Student: The target is a DUF2808 domain-containing protein from Cyanophyceae. What is its binding site like?

Tutor: It is mostly loops, with a little helix, and is rich in aromatic side chains. Our binding verdicts all rest on predicted complexes, so structures and outcomes alike are computed, not measured.

Student: Here is the target: MSPHRTDPQLLWRSPLAALTTLAMLASSFVSPATAVKLSDGRTYFENPPRLEKASVSQNAAYASSIYSFILTIPEKAGEPLGSVLIKPEPSPDYPRFDLSDISVFEGTSRRRRPNQFAFQVTESEKEPRTITLQFDPPIPPGRTITIDIRAFYNPGASGVYLYGVTAFPPGEKPYGQFLGFGRIHIYSVFDGSFFP

And the starting minibinder, 85 residues long: SEDEERFKEGFDLLRQLVRIHQRRQARGGSTAADDAEHDRIKMKLIKFANKNNREYFLLRMVKVLMDEYGLSKAEAKALIHILFR

The predicted pose of the binder on its target:
Amino acid sequence: MSPHRTDPQLLWRSPLAALTTLAMLASSFVSPATAVKLSDGRTYFENPPRLEKASVSQNAAYASSIYSFILTIPEKAGEPLGSVLIKPEPSPDYPRFDLSDISVFEGTSRRRRPNQFAFQVTESEKEPRTITLQFDPPIPPGRTITIDIRAFYNPGASGVYLYGVTAFPPGEKPYGQFLGFGRIHIYSVFDGSFFP
Amino acid sequence: SEDEERFKEGFDLLRQLVRIHQRRQARGGSTAADDAEHDRIKMKLIKFANKNNREYFLLRMVKVLMDEYGLSKAEAKALIHILFR
Repeated sequence: MSPHRTDPQLLWRSPLAALTTLAMLASSFVSPATAVKLSDGRTYFENPPRLEKASVSQNAAYASSIYSFILTIPEKAGEPLGSVLIKPEPSPDYPRFDLSDISVFEGTSRRRRPNQFAFQVTESEKEPRTITLQFDPPIPPGRTITIDIRAFYNPGASGVYLYGVTAFPPGEKPYGQFLGFGRIHIYSVFDGSFFP
Repeated sequence: SEDEERFKEGFDLLRQLVRIHQRRQARGGSTAADDAEHDRIKMKLIKFANKNNREYFLLRMVKVLMDEYGLSKAEAKALIHILFR
């Protein structure tokens, strides 16, 4: 029985090699100056995006909520934003995301009727609650964007939940930049800590 | 009781999740059908909670589990976390 039933050559068909290589190369001094491609054919941010904030609209356990991740793509990024990976750190529980209710818009507020950005979403088969947003077209440098992800429900246990965020330029072989962790505090009524 | 009438749909969904859990324990594992049924009922229950005074309803589930299954408060809370995983 042939494993060649899947037709397209995807950049992460070997999930181990791509991420491991990206982590090592990301620490290897890609300068903001120029060089958006390396000899291995990968594309790099000259000056990577920043994770400005991560927050949740409702911080109670099991509550329906919206997770918000605010990113800035600097004017000197050298590449547009091709995709974003959001990966929860291992924990006893995870939010349940509604992948049909994600929006990406310019700025930090819906009040000003912000520009919307088009994307496709995929969820990892191997990593719990891990999602990738692929932007088409890629988002230009010089923008601040908000990624809003509806959760059917929050995690059930009180605690600090960490969400790793990695940004990728476009292309067949993008080199990802880890931007750090979003930190979301969840509070459970079962702990009694919510009562004044 | 008064809460049984008010939250009947929610408590019936909770009882269904407990039955699935007991079936999994008796079998020593889960099937794809059990997993799908559990997920469907869990989603309905948590949606019910979010529409029906979520925090109060969650605390009333603790009492239902204690009363109907002879659990301590700590055991009932732990079971809720298992059922909602």

How do they meet?

Tutor: Binder helix 2 lies against the target's Arg96, Phe152 and Tyr153 and reaches its loop from Tyr62 to Ser64. Helices 3 and 4 gather around target Tyr62, Val189 and Phe190. Each trial mutates the best binder so far, the parent sequence.

Student: Does Met43→Asp make the binder stickier in the prediction?

Tutor: No, it is predicted to be less sticky. Met43, in helix 2, rests against target Arg96, Phe152 and Tyr153. Aspartate makes a salt bridge to Arg96 and a hydrogen bond to Tyr153, but the binder shifts, and its Asp39 and Lys42 lose their bonds to those same partners. It seems to surrender packing merely to replace existing polar contacts.

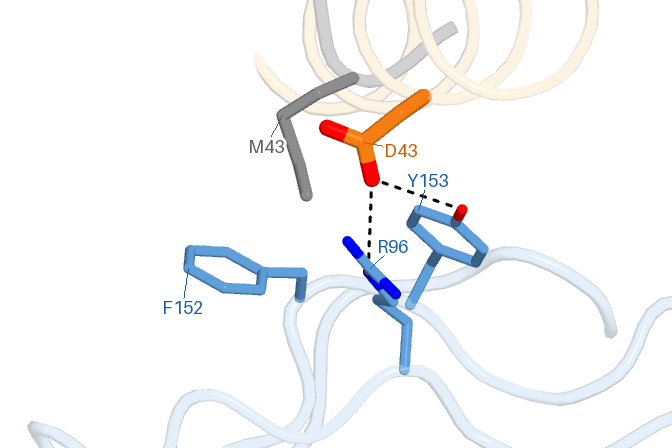
Met43→Asp, with the old side chain gray, the new one orange, and target Arg96, Phe152 and Tyr153 blue. Only one of the repeated predictions is pictured each time, with dashes for its possible hydrogen bonds; some don't hold up in repeat predictions, and the text doesn't count them.

Student: Is the Val62→Arg variant expected to bind more tightly than the parent sequence?

Tutor: No, predicted binding is far weaker. The binder's Val62, in helix 3, touches target Phe190, and the variant has no reliable placement. A long, charged side chain probably fits poorly against that ring.

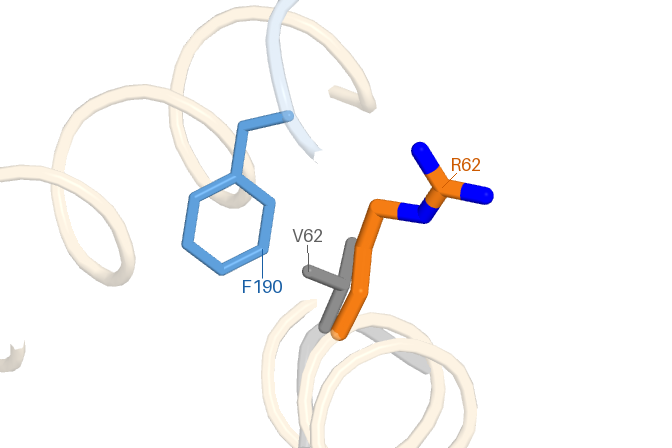
Val62→Arg overlaid on the parent's pose, beside target Phe190.

Student: Does Leu58→Thr sacrifice predicted binding strength?

Tutor: Yes, a great deal of modelled strength goes. Leu58, in helix 3, spans target Tyr62 and Phe190. With threonine the complex becomes uncertain, perhaps because a shorter, more polar residue cannot cover both rings.

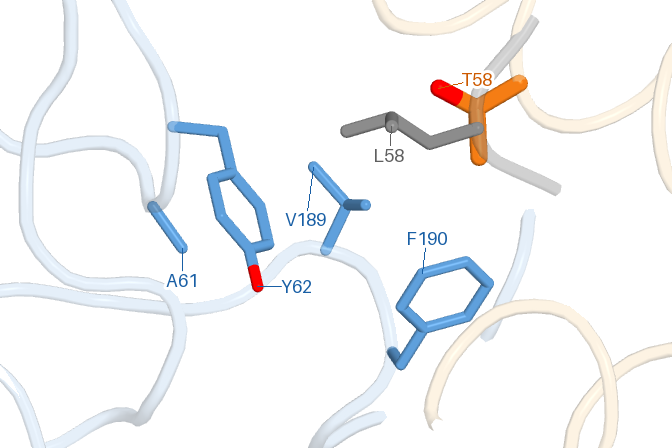
Leu58→Thr with target Ala61, Tyr62, Val189 and Phe190.

Student: Should Lys77→Arg make the modelled binder stickier?

Tutor: No, it is predicted to be about equally sticky, so lysine stays. Either residue hydrogen-bonds from helix 4 to the backbone of target Phe190, though arginine lacks lysine's packing there. Target Tyr62 gains contact with binder Ile46 but loses it with Leu58 and His81. The changes may roughly cancel.

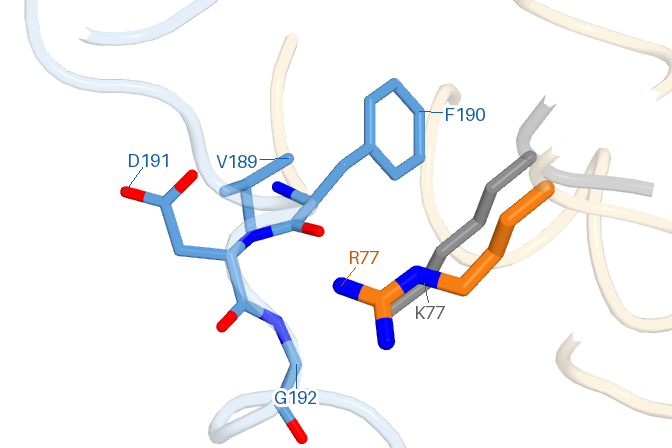
Lys77→Arg with target Val189, Phe190, Asp191 and Gly192.

Student: Does Arg85→Glu give tighter computed binding?

Tutor: No, computed binding is weaker. Arg85, at the binder's tail, only grazes target Pro92. Glutamate finds no lasting partner, and binder His81 loses its hydrogen bond to target Tyr62. That bond also disappears with Lys77→Arg, so the contacts leave this drop unexplained.

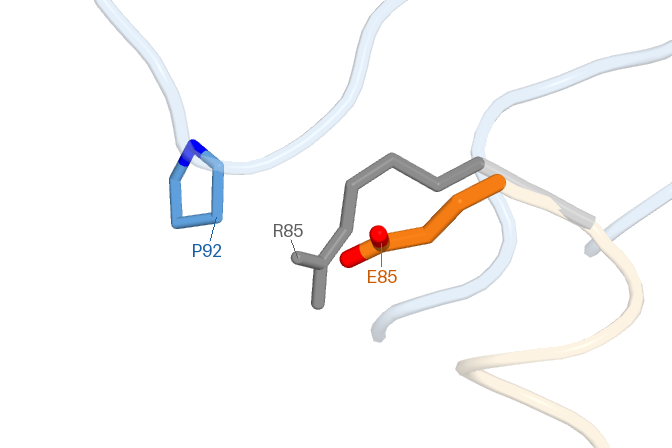
Arg85→Glu near target Pro92.

Student: Is Asp39→Tyr expected to cost binding strength?

Tutor: Yes, predicted strength falls. Asp39, in helix 2, forms a salt bridge with target Arg96, whereas tyrosine just brushes target Phe152. Binder Met43 and Lys47 also lose some packing. His81 and Phe84 gain contacts elsewhere, apparently too little to compensate.

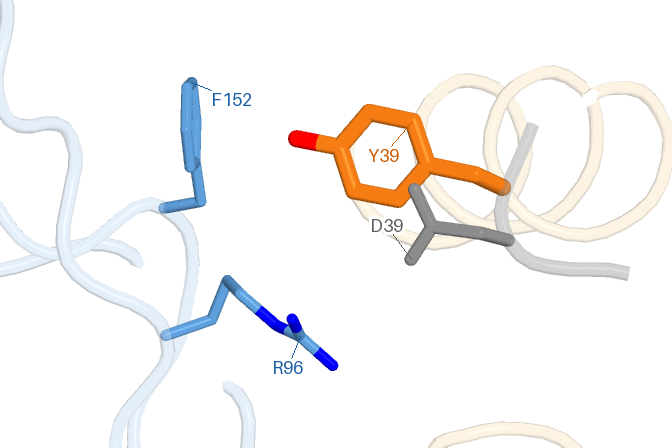
Asp39→Tyr with target Arg96 and Phe152.

Student: Does Asn50→Gln make the binder stickier in the prediction?

Tutor: Yes, it is predicted to be stickier. Asn50, in helix 2, hydrogen-bonds to the target backbone at Tyr62 and Ser64. Glutamine bonds to the backbone at Tyr62 and Phe152 while still leaning on Ser64, so its extra carbon plausibly lets it link two loops. Binder Ile46 also reaches target Tyr62, and binder Arg54 bonds to the backbone of target Ala61, although His81 loses its hydrogen bond. This becomes the parent sequence.

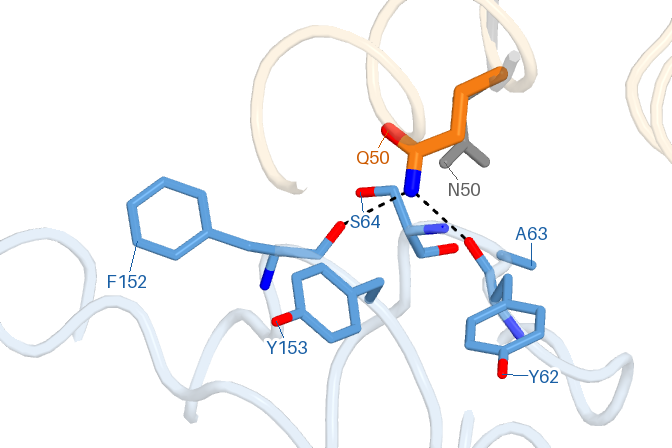
Asn50→Gln with target Tyr62, Ala63, Ser64, Phe152 and Tyr153.

Student: Is Met43→Ile/Arg54→Phe/Lys73→Tyr predicted to bind more tightly than that parent sequence?

Tutor: No, modelled binding is much weaker. In the parent, Met43 sits against target Arg96, Phe152 and Tyr153, Arg54 meets target Ala61 and Ala63, and Lys73 lies on target Phe195. The variant has no trustworthy pose, and no single mutation can be blamed.

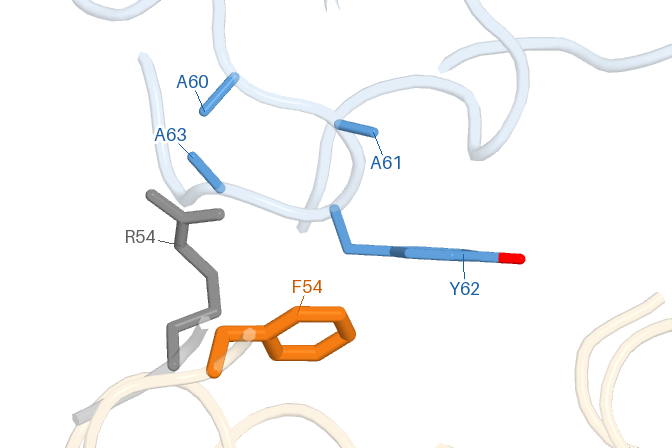
Arg54→Phe with target Ala60, Ala61, Tyr62 and Ala63.

Student: Does Gln50→Ile sacrifice computed strength?

Tutor: Yes, computed strength drops sharply, and the binder cannot be placed with confidence. Unlike asparagine and glutamine, isoleucine has no side-chain amide to offer the target backbone. That suggests this position needs a hydrogen-bonding group, though isoleucine's branched shape may also matter.

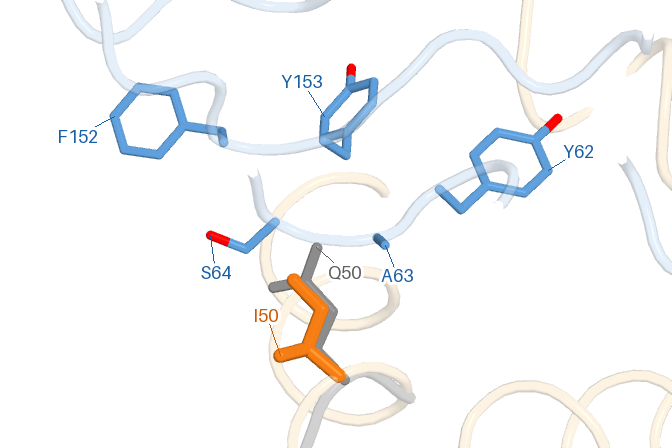
Gln50→Ile overlaid on the parent's pose, with target Tyr62, Ser64 and Phe152.

Student: Is Phe84→His expected to make the binder stickier?

Tutor: No, it is predicted to be far less sticky. Both rings reach from helix 4 to target Tyr62, so the contacts alone do not explain the loss. Histidine's greater polarity may suit this spot poorly.

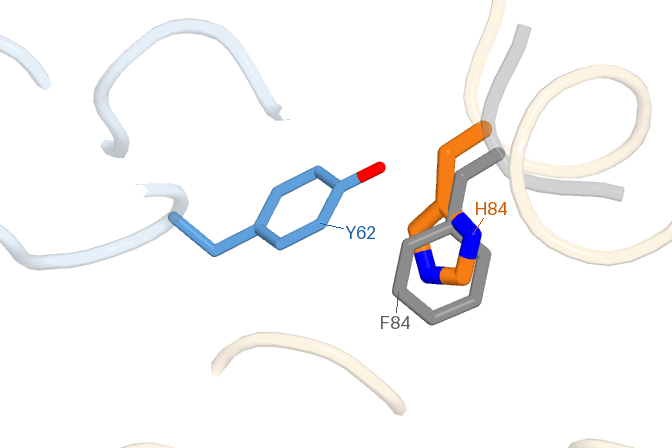
Phe84→His beside target Tyr62.

Student: Does Lys73→Trp/His81→Pro/Phe84→Leu tighten predicted binding?

Tutor: Yes, it is predicted to bind more tightly. All three lie in helix 4. Trp73 only skims target Phe194 and Phe195, whereas lysine rests on Phe195. Pro81, like the histidine it replaces, hardly touches the target, and Leu84 takes over the packing against target Tyr62. Elsewhere, binder Lys42, Arg54 and Leu58 gain packing on target Tyr153, Tyr62 and Val189, respectively. Proline can bend a helix, so the interface may settle differently, but no mutation can be credited alone. All three enter the parent sequence.

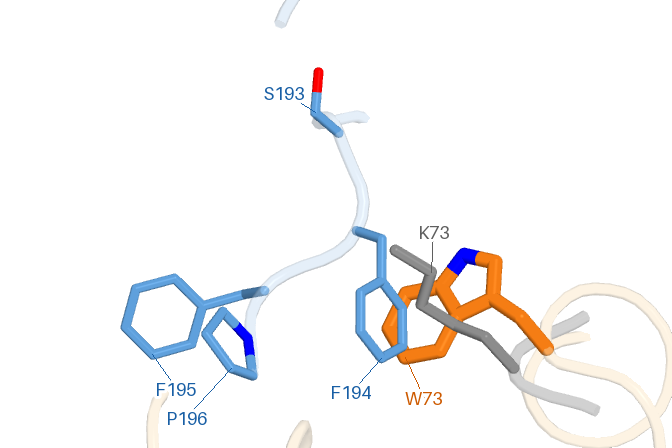
Lys73→Trp with target Ser193, Phe194, Phe195 and Pro196.

Student: Does Gln50→Ala/Leu59→Phe/Ile80→Val give up modelled strength?

Tutor: Yes, the predicted loss is large, and no dependable complex emerges. Alanine cannot make Gln50's hydrogen bonds. Binder Leu59 touches target Val189 and Phe190, where phenylalanine might crowd, while shortening binder Ile80 might open a gap beside Phe190. This trial cannot separate those possibilities.

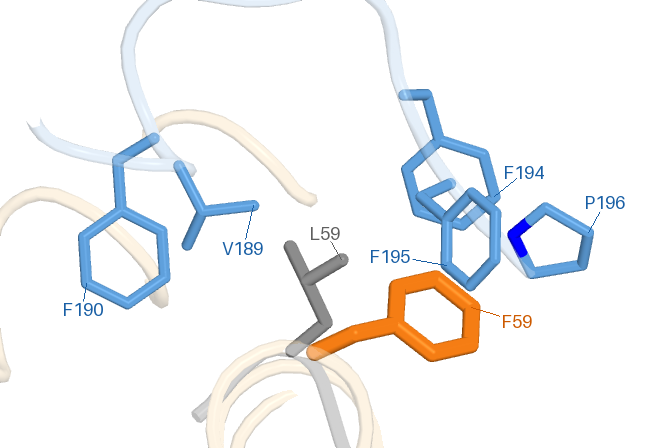
Leu59→Phe overlaid on the parent's pose, with target Val189, Phe190, Phe194 and Phe195.

Student: Does Arg54→Leu make the modelled binder stickier?

Tutor: Yes, it is predicted to be stickier. Arg54, in helix 3, lies against target Tyr62 and Ala63 and bonds to the backbone of Ala61. Leucine drops the bond but keeps the packing, which suggests that a compact nonpolar side chain suits this patch better than a flexible charged one. Leu54 joins the parent sequence.

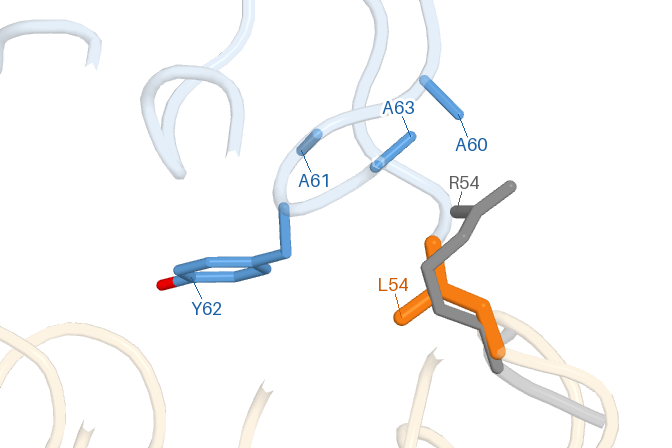
Arg54→Leu with target Ala60, Ala61, Tyr62 and Ala63.

Student: On this parent sequence, is the Met43→Asp variant expected to bind more tightly?

Tutor: No, predicted binding is far weaker. Aspartate again trades methionine's packing for a salt bridge to target Arg96. Binder Asp39 loses its own bridge, and Lys42 loses both its bond and its packing with target Tyr153. The neighbouring aspartates may be competing for one arginine.

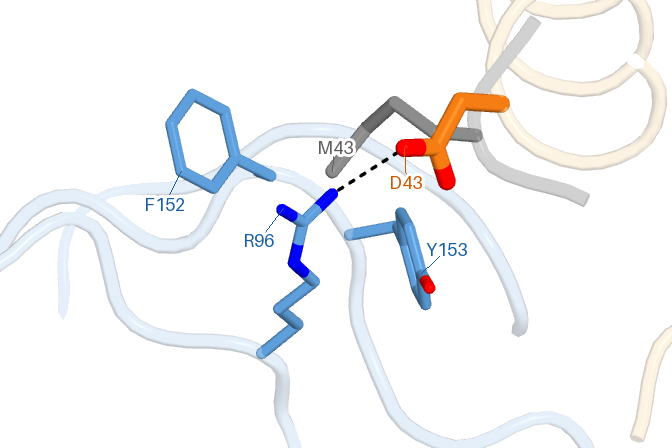
Met43→Asp with target Arg96, Phe152 and Tyr153.

Student: Does Gln25→Lys/Ala74→Arg/Lys77→Glu sacrifice predicted strength?

Tutor: No, predicted strength is roughly preserved. Binder positions 25, in helix 1, and 74, in helix 4, have no persistent target contact before or after. Glu77 loses the backbone hydrogen bond to target Phe190 but still rests against that residue, so the bond seems dispensable here. The parent sequence stays unchanged.

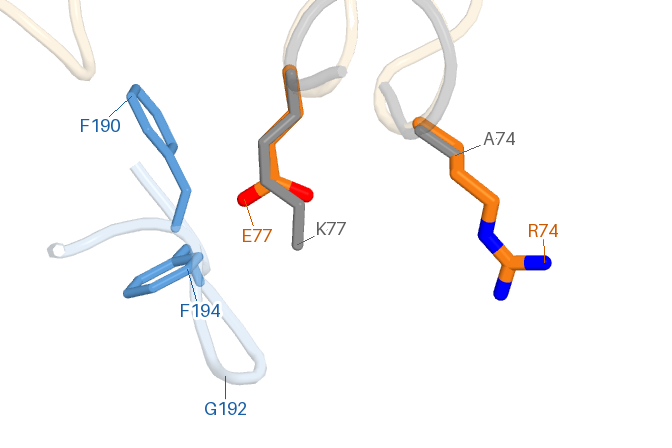
Lys77→Glu/Ala74→Arg with target Phe190, Gly192 and Phe194.

Student: Which design comes out best overall?

Tutor: The one carrying Asn50→Gln/Arg54→Leu/Lys73→Trp/His81→Pro/Phe84→Leu. It has a confidently modelled interface and is predicted to bind far better than the start: SEDEERFKEGFDLLRQLVRIHQRRQARGGSTAADDAEHDRIKMKLIKFAQKNNLEYFLLRMVKVLMDEYGLSWAEAKALIPILLR

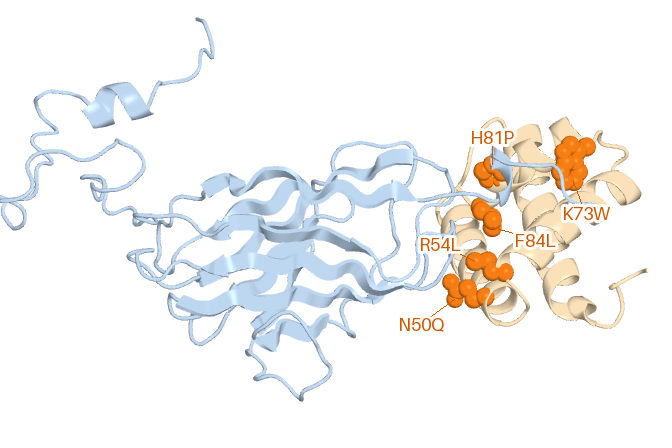
The whole final complex, with the target pale blue, the binder pale orange and side chains that differ from the start as orange spheres.

Student: So what does this target want from a binder?

Tutor: The predictions favor nonpolar cover for its aromatic residues. Binder Leu58, Leu59, Val62 and Ile80 surround target Phe190, while Ile46, Leu54, Leu58 and Leu84 meet target Tyr62. Along helix 2, they favor glutamine at 50 to bond with the loop backbones, methionine at 43 against target Arg96, Phe152 and Tyr153, and aspartate at 39 to pair with Arg96. Binder position 77 appears to tolerate long side chains of either charge.

They disfavor arginine at binder position 62, threonine at 58, histidine at 84 and aspartate at 43, as well as removing the amide at 50 or the acid at 39. Glutamate at 85 also fares worse, for unclear reasons. Above all, they favor keeping the nonpolar packing intact, even when giving it up would buy a new salt bridge.